# Shaping an antibody interface against a DUF4258 protein

The target is a DUF4258 domain-containing protein from Actinomycetota. Its site centres on a helix and the loop that follows, and the binder is an antibody Fv.

Target sequence: MWETADPDGREVILEQAGWLHIIRRHPYIGVAPEDVVAVIARPDERIPGRDADEEWYYRRGLGPSVWIRVVVHYEHGRGLIVTAFPRRSLP

Starting design: VH: EVQLVQSGAEVKKPGSSVKVSCKASGGSFRKDTTSWVRQAPGQGLEWMGAIIPALGRINYAQKFQGRVTITADESTSTAYMELSSLRSEDTAVYYCARSVDDSASMAYWGQGTLVTVSS VL: NFMLTQPHSVSESPGKTVTISCTRSSGKISYYFVQWYQQRPGSAPTTVIYENNKRPSGVPDRFSGSIDSSSNSASLTISGLKTEDEADYYCQSVDSRLQVTIFGGGTKLTVL

Predicted structure:
């Protein structure tokens, strides 16, 4: 398990099952679990996700593409990293 | 469901190049990882590299960096592996392989292509 | 890069159980998926275990996979050995940061 705080001070975690989900889909993602949580702590961009409890965190220049997106679901003031993947552009 | 058919056996001279093809049917060629793995006579499996056509993403094993080129043609669902500056120790069976359920596993394998490098 | 170390050969009698080890040299084995492939002479490899412990359709349940974090290793266990299990077995894993796949050196299983 890996953990950090987002820019608002909320705890955000990456569980081993979440990490295994990421590398199942992106085995060559070009980052370690520690890099994924570091995006949450110091993002280059934060964008609202598909609903109110989902936020998308971006870092430029990490991994194999221009951006890496890290998707966080929040519940009761605590974030869970649900996936991460490379992106060529912001939405 | 996924089938991989490779090009036929080749005999090559040292210093030349070989290009092996791997035509896929079934599955999602564009989104799936195609890997290249070789096996010298009496030896183990050796990963050479992989491509994800949708991302234009190519990863090479360090040992082959500079000598191997992996490409894909989405219009024909065909992946290619070209190995240059051939030596006798490049004599091997070359396999292409595809993932299972979007995992890193190599569930579907081509029949193999024997490349013999001899003078 | 990392290495996956397997015994060169193992042998056991029909009906018995064998375990083939796969030890990762650096990084934690539990952080990445381990696959196991069976290869009979003259044939392409086939998957017997994927994602540490899952069996593809058609692979009998006497094949099982496990992870041991304390020894930083994976294991393939084959119970009720049959003569058709005689083959070479390879483990495989990734390093997603270095973007590489590595195979173990292979283990020849002899069923005597």
């Amino acid at each position: 398990m890996w953990e950090t705080a987002d820019p608002d001070g909320r705890e955000v975690i990456l569980e081993q099952a979440g990490w295994l989900h990421i590398i199942r889909r992106h085995p060559y993602i070009g980052v370690a679990p520690e890099d994924v949580v570091a995006v949450i702590a110091r993002p280059d961009e934060r964008i609202p996700g598909r609903d109110a409890d989902e936020e998308w965190y971006y870092r430029r220049g990490l991994g194999p593409s221009v951006w890496i997106r890290v998707v966080v679901h929040y519940e009761h003031g605590r974030g869970l990293i649900v996936t991460a993947f490379p992106r060529r552009s912001l939405p | 469901e996924v089938q991989l058919v490779q090009s036929g056996a080749e005999v090559k001279k040292p210093g030349s190049s070989v290009k092996v093809s791997c035509k896929a049917s079934g599955g999602s060629f564009r989104k799936d990882t195609t890997s290249w793995v070789r096996q010298a006579p009496g030896q183990g499996l050796e990963w050479m590299g992989a491509i994800i056509p949708a991302l234009g993403r190519i990863n090479y094993a360090q040992k082959f960096q500079g000598r191997v080129t992996i490409t894909a043609d989405e219009s024909t669902s065909t992946a290619y592996m070209e190995l240059s500056s051939l030596r006798s120790e490049d004599t091997a069976v070359y396999y292409c392989a595809r993932s299972v359920d979007d995992s890193a596993s190599m569930a579907y394998w081509g029949q193999g292509t024997l490349v013999t490098v001899s003078s | 890069n990392f290495m996956l170390t397997q015994p060169h050969s193992v042998s056991e009698s029909p009906g018995k159980t064998v375990t083939i080890s796969c030890t990762r040299s650096s990084g934690k084995i539990s952080y990445y998926f381990v696959q196991w492939y069976q290869q009979r002479p003259g044939s392409a490899p086939t998957t017997v275990i994927y994602e540490n412990n899952k069996r593809p359709s058609g692979v009998p349940d006497r094949f099982s996979g496990s992870i041991d974090s304390s020894s930083n290793s994976a294991s393939l266990t084959i119970s009720g050995l049959k003569t058709e299990d005689e083959a070479d077995y390879y483990c495989q894993s990734v390093d997603s940061r270095l973007q590489v796949t590595i195979f173990g050196g292979g283990t020849k299983l002899t069923v005597l």

Numbering runs sequentially along each chain, without an antibody numbering scheme. All structures and outcomes here come from computation rather than measurement.

At the start, the light chain meets target helix residues Q16, W19, L20, I23 and R24, while both chains surround target Y28 in the loop. Each trial modifies the best design so far, called the reference, and is compared with it.

1. Would you expect light-chain F33→Q/E51→L to help the antibody engage the target? No, it is predicted to hinder engagement severely. In the reference, F33 in CDR-L1 lies against target L20, I23 and R24, and E51 in CDR-L2 forms a salt bridge with R24. The variant cannot be placed reliably, plausibly because it gives up both an aromatic surface and a complementary charge.

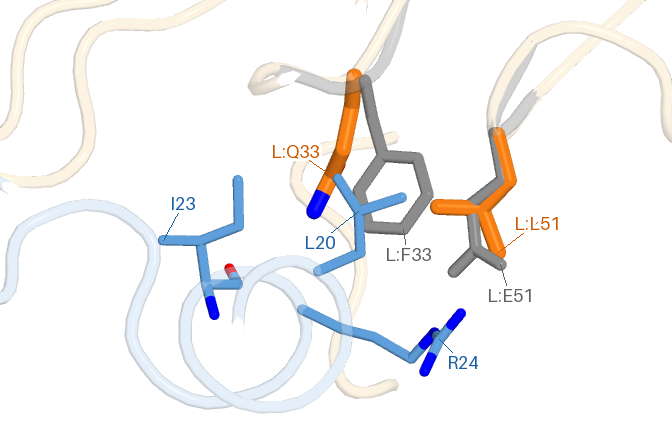
Light-chain F33→Q/E51→L overlaid on the reference pose, with old side chains gray, new ones orange, and target L20, I23 and R24 blue. Each close-up shows one of several predicted models, with close polar atoms joined by dashes; some don't hold up in repeat predictions, and the text doesn't count them.

2. Is light-chain S30→L/T101→Y a gain, a loss or neutral for binding? A large predicted loss. S30 in CDR-L1 originally hydrogen-bonds through its backbone to target Q16, and T101 in CDR-L3 bonds to target Y28. No dependable pose emerges with the larger side chains. Crowding is possible, though neither replacement can be blamed alone.

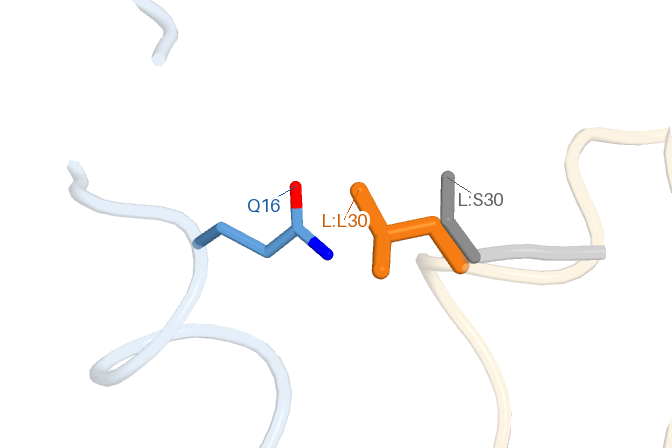
Light-chain S30→L overlaid on the reference pose beside target Q16.

3. How does binding shift, if at all, with heavy-chain G56→D/light-chain V94→I? Predicted binding rises sharply, and this becomes the reference. In CDR-L3, isoleucine's extra carbon turns a glancing touch on target P27 into packing. Position 56 in CDR-H2 has no stable contact before or after. Hydrogen bonds also appear between the backbones of heavy-chain S103 and target R24, and between light-chain Y31 and target W2. A snugger hydrophobic fit may contribute, but the credit belongs to the pair.

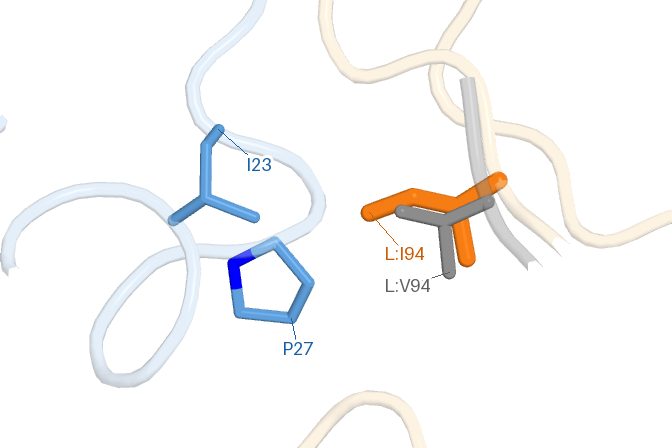
Light-chain V94→I with target I23 and P27.

4. Should light-chain Y31→F/Q99→R help engagement? No, the prediction is weaker binding. Phenylalanine in CDR-L1 still rests against target W2 and P33 but lacks the hydroxyl that bonds to W2 and E34. Arginine in CDR-L3 keeps glutamine's packing but loses its bond to the target Y28 backbone. These missing polar contacts probably matter.

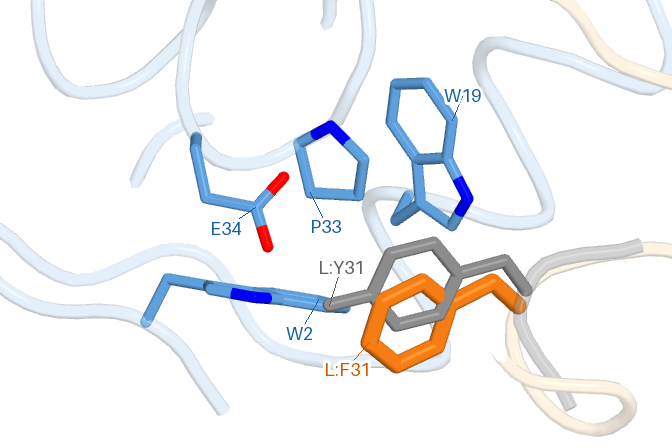
Light-chain Y31→F with target W2, W19, P33 and E34.

5. Does heavy-chain L55→Q/R57→T count as gain, loss or neutral? A predicted gain, and both CDR-H2 replacements carry forward. Glutamine bonds to the target R25 backbone, where leucine has no lasting contact. Threonine settles against target Y28, replacing a long arginine that only skims the surface. Heavy-chain A50 and I52 also gain packing. A closer-fitting loop seems to outweigh losses elsewhere, including the salt bridge from light-chain R97 to target D35.

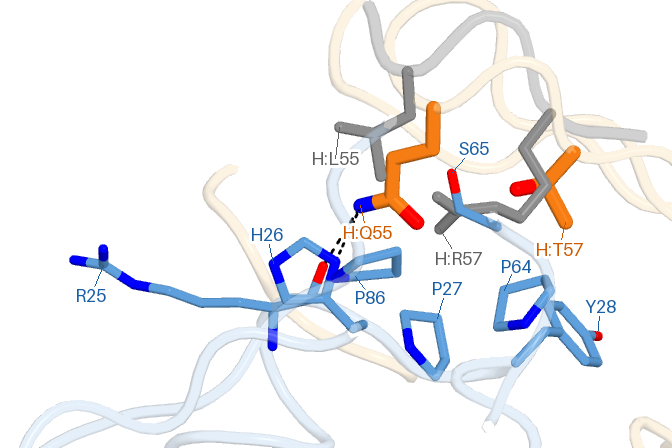
Heavy-chain L55→Q/R57→T with target R25, H26, P27, Y28 and P64.

6. Which way does light-chain V100→F move binding, if either? Downward, in the prediction. Both side chains merely graze target Y28 from CDR-L3, while heavy-chain T57 loses its packing there. The ring adds no contact and may disturb its neighbours.

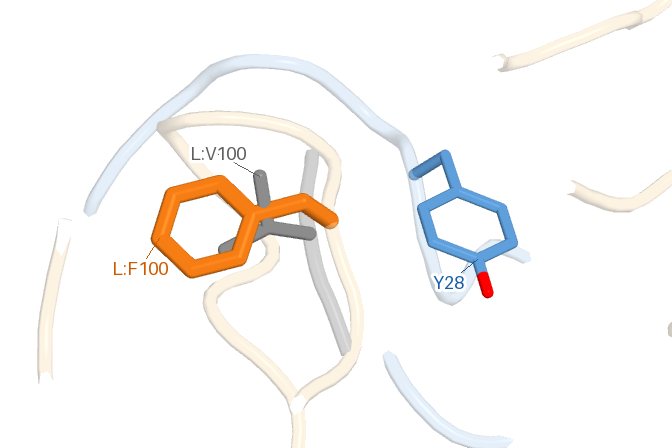
Light-chain V100→F beside target Y28.

7. Would heavy-chain D56→S/light-chain R97→W improve engagement? No, it is expected to hinder it. In the current reference, D56 forms a salt bridge with target R88, which neutral serine cannot keep. Tryptophan in CDR-L3 retains arginine's contact with target V31 but loses A32. The missing charge pair is a plausible cause, though it is not isolated.

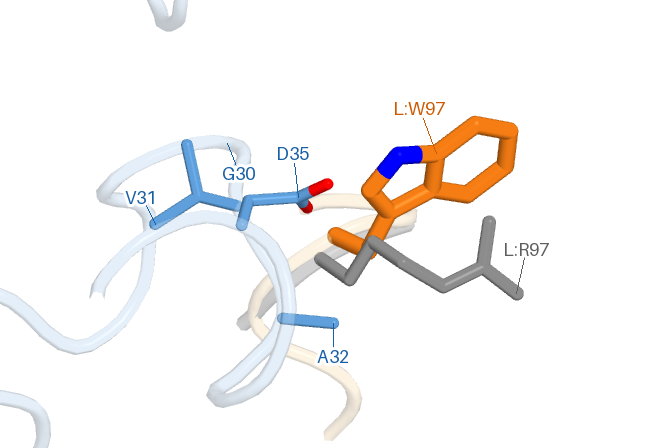
Light-chain R97→W with target G30, V31, A32 and D35.

8. Is heavy-chain D102→P/light-chain Q99→G a gain, a loss or neutral? Predicted neutral, so the reference stays. Proline in CDR-H3 sits against target R25, which aspartate only brushes. Glycine gives up glutamine's hydrogen bond and packing around target Y28. The two effects may cancel.

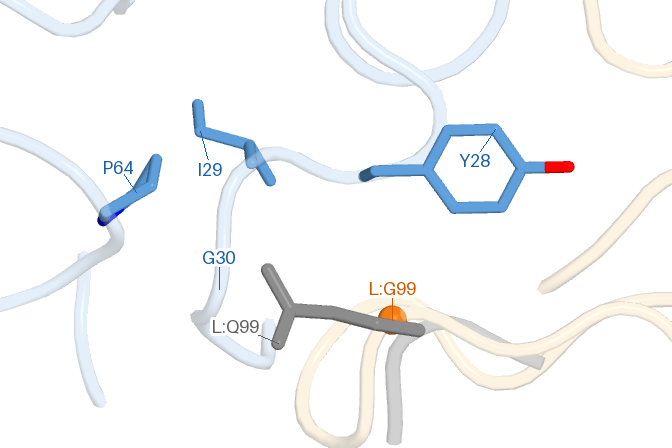
Light-chain Q99→G with target Y28, I29, G30 and P64.

9. What happens to binding with light-chain K54→Y/T101→W? It falls steeply in the prediction. Tyrosine in CDR-L2 removes a positive charge near target R24, and tryptophan still hydrogen-bonds to target Y28. However, heavy-chain W47, I52 and Q55 lose contacts with target Y28, P27 and R25, respectively. As in trial 2, a large ring at position 101 may be too much to accommodate.

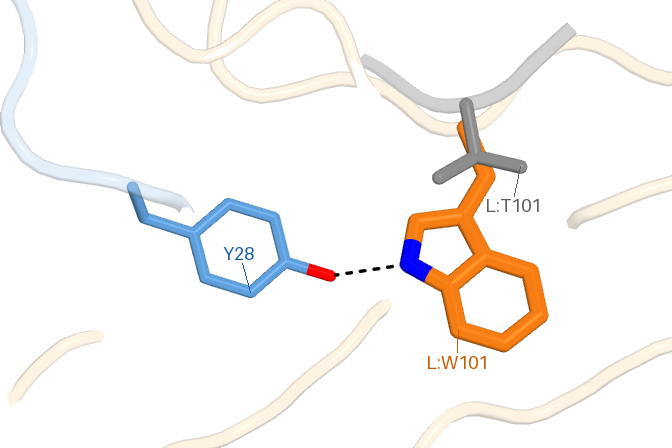
Light-chain T101→W beside target Y28.

10. Would you expect heavy-chain D102→A to help? Yes, it is predicted to help, and it joins the reference. Both residues only brush target R24 and R25, with alanine also grazing P27, so local contacts do not explain the gain. The effect may be indirect: light-chain R97 regains its salt bridge with target D35, and light-chain S96 its bond to the target V31 backbone, although other contacts lapse.

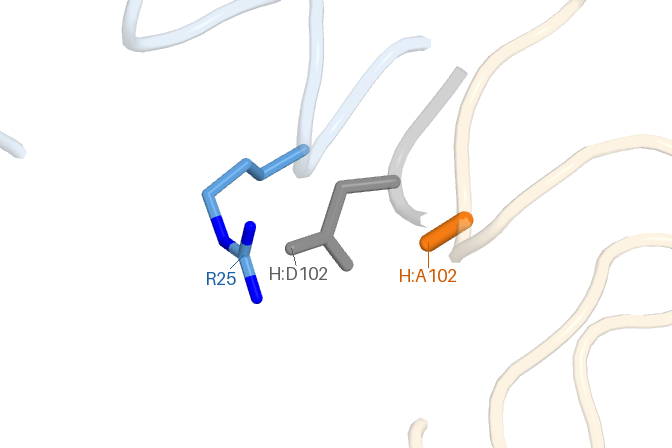
Heavy-chain D102→A near target R25, with the earlier binder overlaid on the new pose.

11. Does heavy-chain A102→G/light-chain I94→V bring a gain, a loss or neither? A computed loss. Glycine keeps alanine's faint contacts, and valine lies against both target P27 and Y28, but the two interactions just regained with V31 and D35 disappear. The smaller side chains may let the loops settle differently.

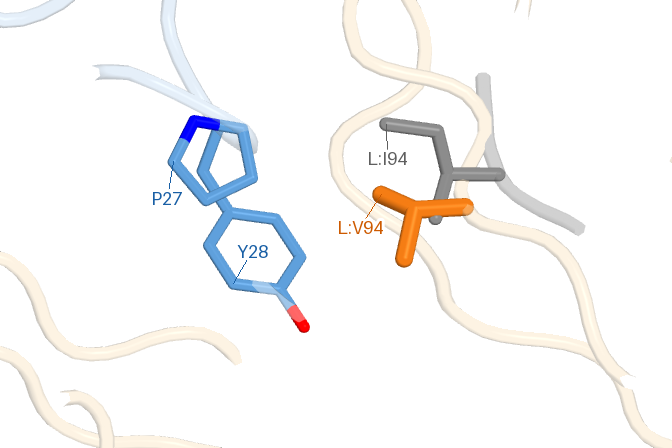
Light-chain I94→V with target P27 and Y28.

12. Does binding shift with light-chain S96→G? No appreciable shift is predicted, and serine stays. Glycine preserves the backbone hydrogen bond from CDR-L3 to target G30, while dropping serine's contacts with I23 and V31. New packing elsewhere, including light-chain Y32 against target W19, may compensate.

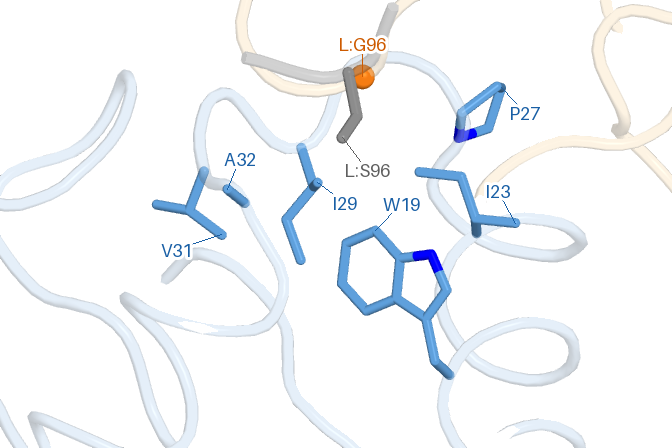
Light-chain S96→G with target W19, I23, P27 and V31.

13. Should light-chain E51→P/R97→Y aid engagement? No, modelled engagement weakens. The replacements remove salt bridges to target R24 and D35, respectively, although tyrosine still touches V31. Heavy-chain D101 picks up target R24, but light-chain Y31 loses its bonds to target W2 and E34. One new charge pair apparently cannot cover these losses.

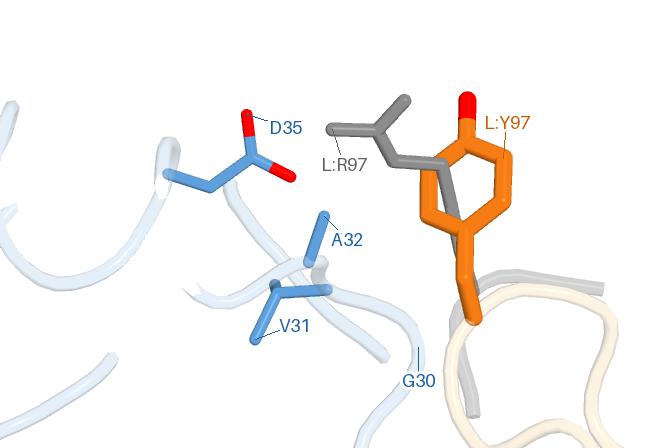
Light-chain R97→Y with target G30, V31, A32 and D35.

14. Is light-chain F33→W/R97→K a gain, a loss or neutral? Neutral by prediction, so neither is kept. Tryptophan covers the same target helix residues as phenylalanine and adds a bond to the L20 backbone. Lysine maintains the salt bridge to target D35. Both seem to preserve the chemistry that matters.

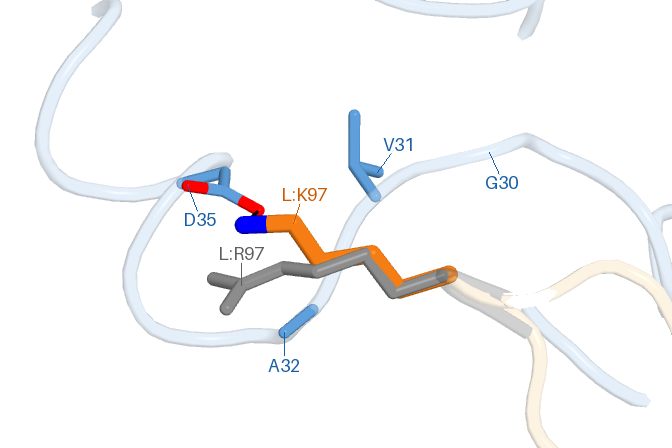
Light-chain R97→K with target G30, V31, A32 and D35.

15. How does binding respond to light-chain S96→V? It is predicted to drop sharply. Valine keeps the backbone bond to target G30 and presses against W19, I23, P27 and I29, but loses serine's bond to V31. Light-chain Y31 also loses its bonds to target W2 and E34. Since glycine is tolerated, branched bulk is a likelier cause than the missing hydroxyl.

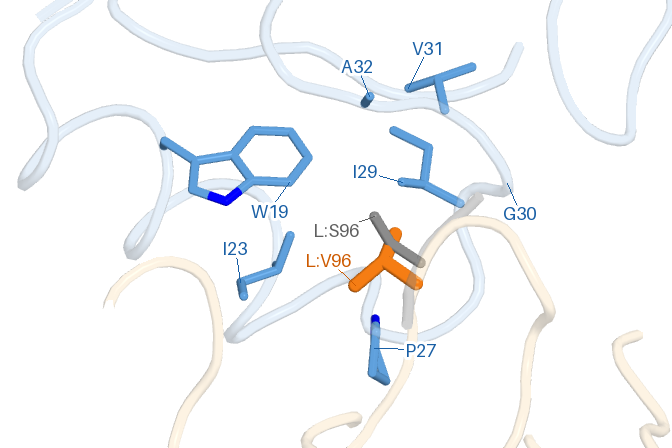
Light-chain S96→V with target W19, I23, P27, I29 and G30.

16. Would light-chain R97→K alone help engagement? No, predicted engagement seems unaffected, and arginine stays. Lysine retains the contact with target V31 and the salt bridge to D35, adding packing against G30. Either long, positive side chain appears to serve.

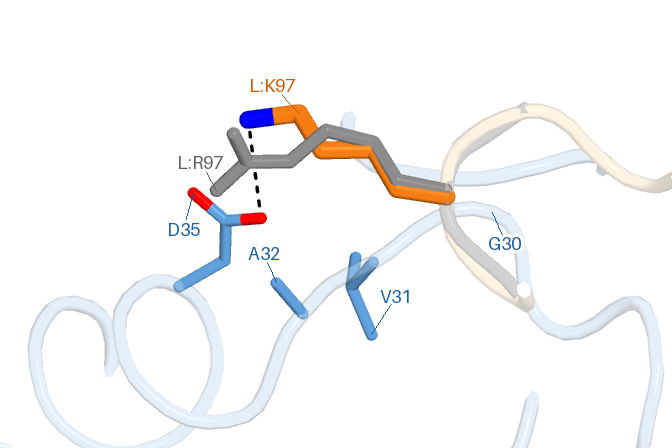
Light-chain R97→K beside target G30, V31, A32 and D35.

The best design overall comes from trial 10, with far better predicted binding than the start and a confidently modelled interface. It carries heavy-chain L55→Q/G56→D/R57→T/D102→A and light-chain V94→I.

Final design: VH: EVQLVQSGAEVKKPGSSVKVSCKASGGSFRKDTTSWVRQAPGQGLEWMGAIIPAQDTINYAQKFQGRVTITADESTSTAYMELSSLRSEDTAVYYCARSVDASASMAYWGQGTLVTVSS VL: NFMLTQPHSVSESPGKTVTISCTRSSGKISYYFVQWYQQRPGSAPTTVIYENNKRPSGVPDRFSGSIDSSSNSASLTISGLKTEDEADYYCQSIDSRLQVTIFGGGTKLTVL

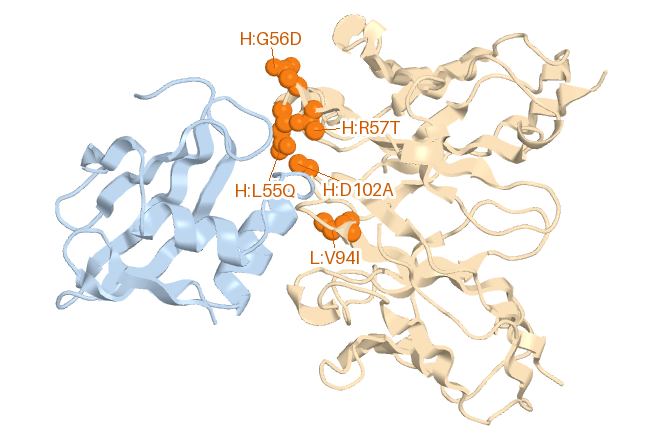
The final complex, with the target pale blue, the binder pale orange, and side chains that differ from the start as orange spheres.

Around the target's helices, the predictions favor aromatic surfaces flanked by complementary charges. On the light chain, that means tyrosine at 31 for target W2 and E34, phenylalanine or tryptophan at 33 over L20 and I23, glutamate at 51 for R24, and arginine or lysine at 97 for D35.

Along the target's loop, they favor light-chain I94 against P27, with target Y28 enclosed by heavy-chain W47, A50 and N59 and light-chain Q99 and T101. The preferred heavy chain offers Q55 to the target R25 backbone and D56 to target R88, with compact threonine at 57 and alanine at 102. Most of these preferences rest on paired replacements, so individual contributions remain uncertain.

The predictions argue against stripping out charge pairs and against added bulk at light-chain 96, 100 and probably 101. At those CDR-L3 positions, a modest side chain that leaves neighbouring contacts intact is expected to serve better than a larger one.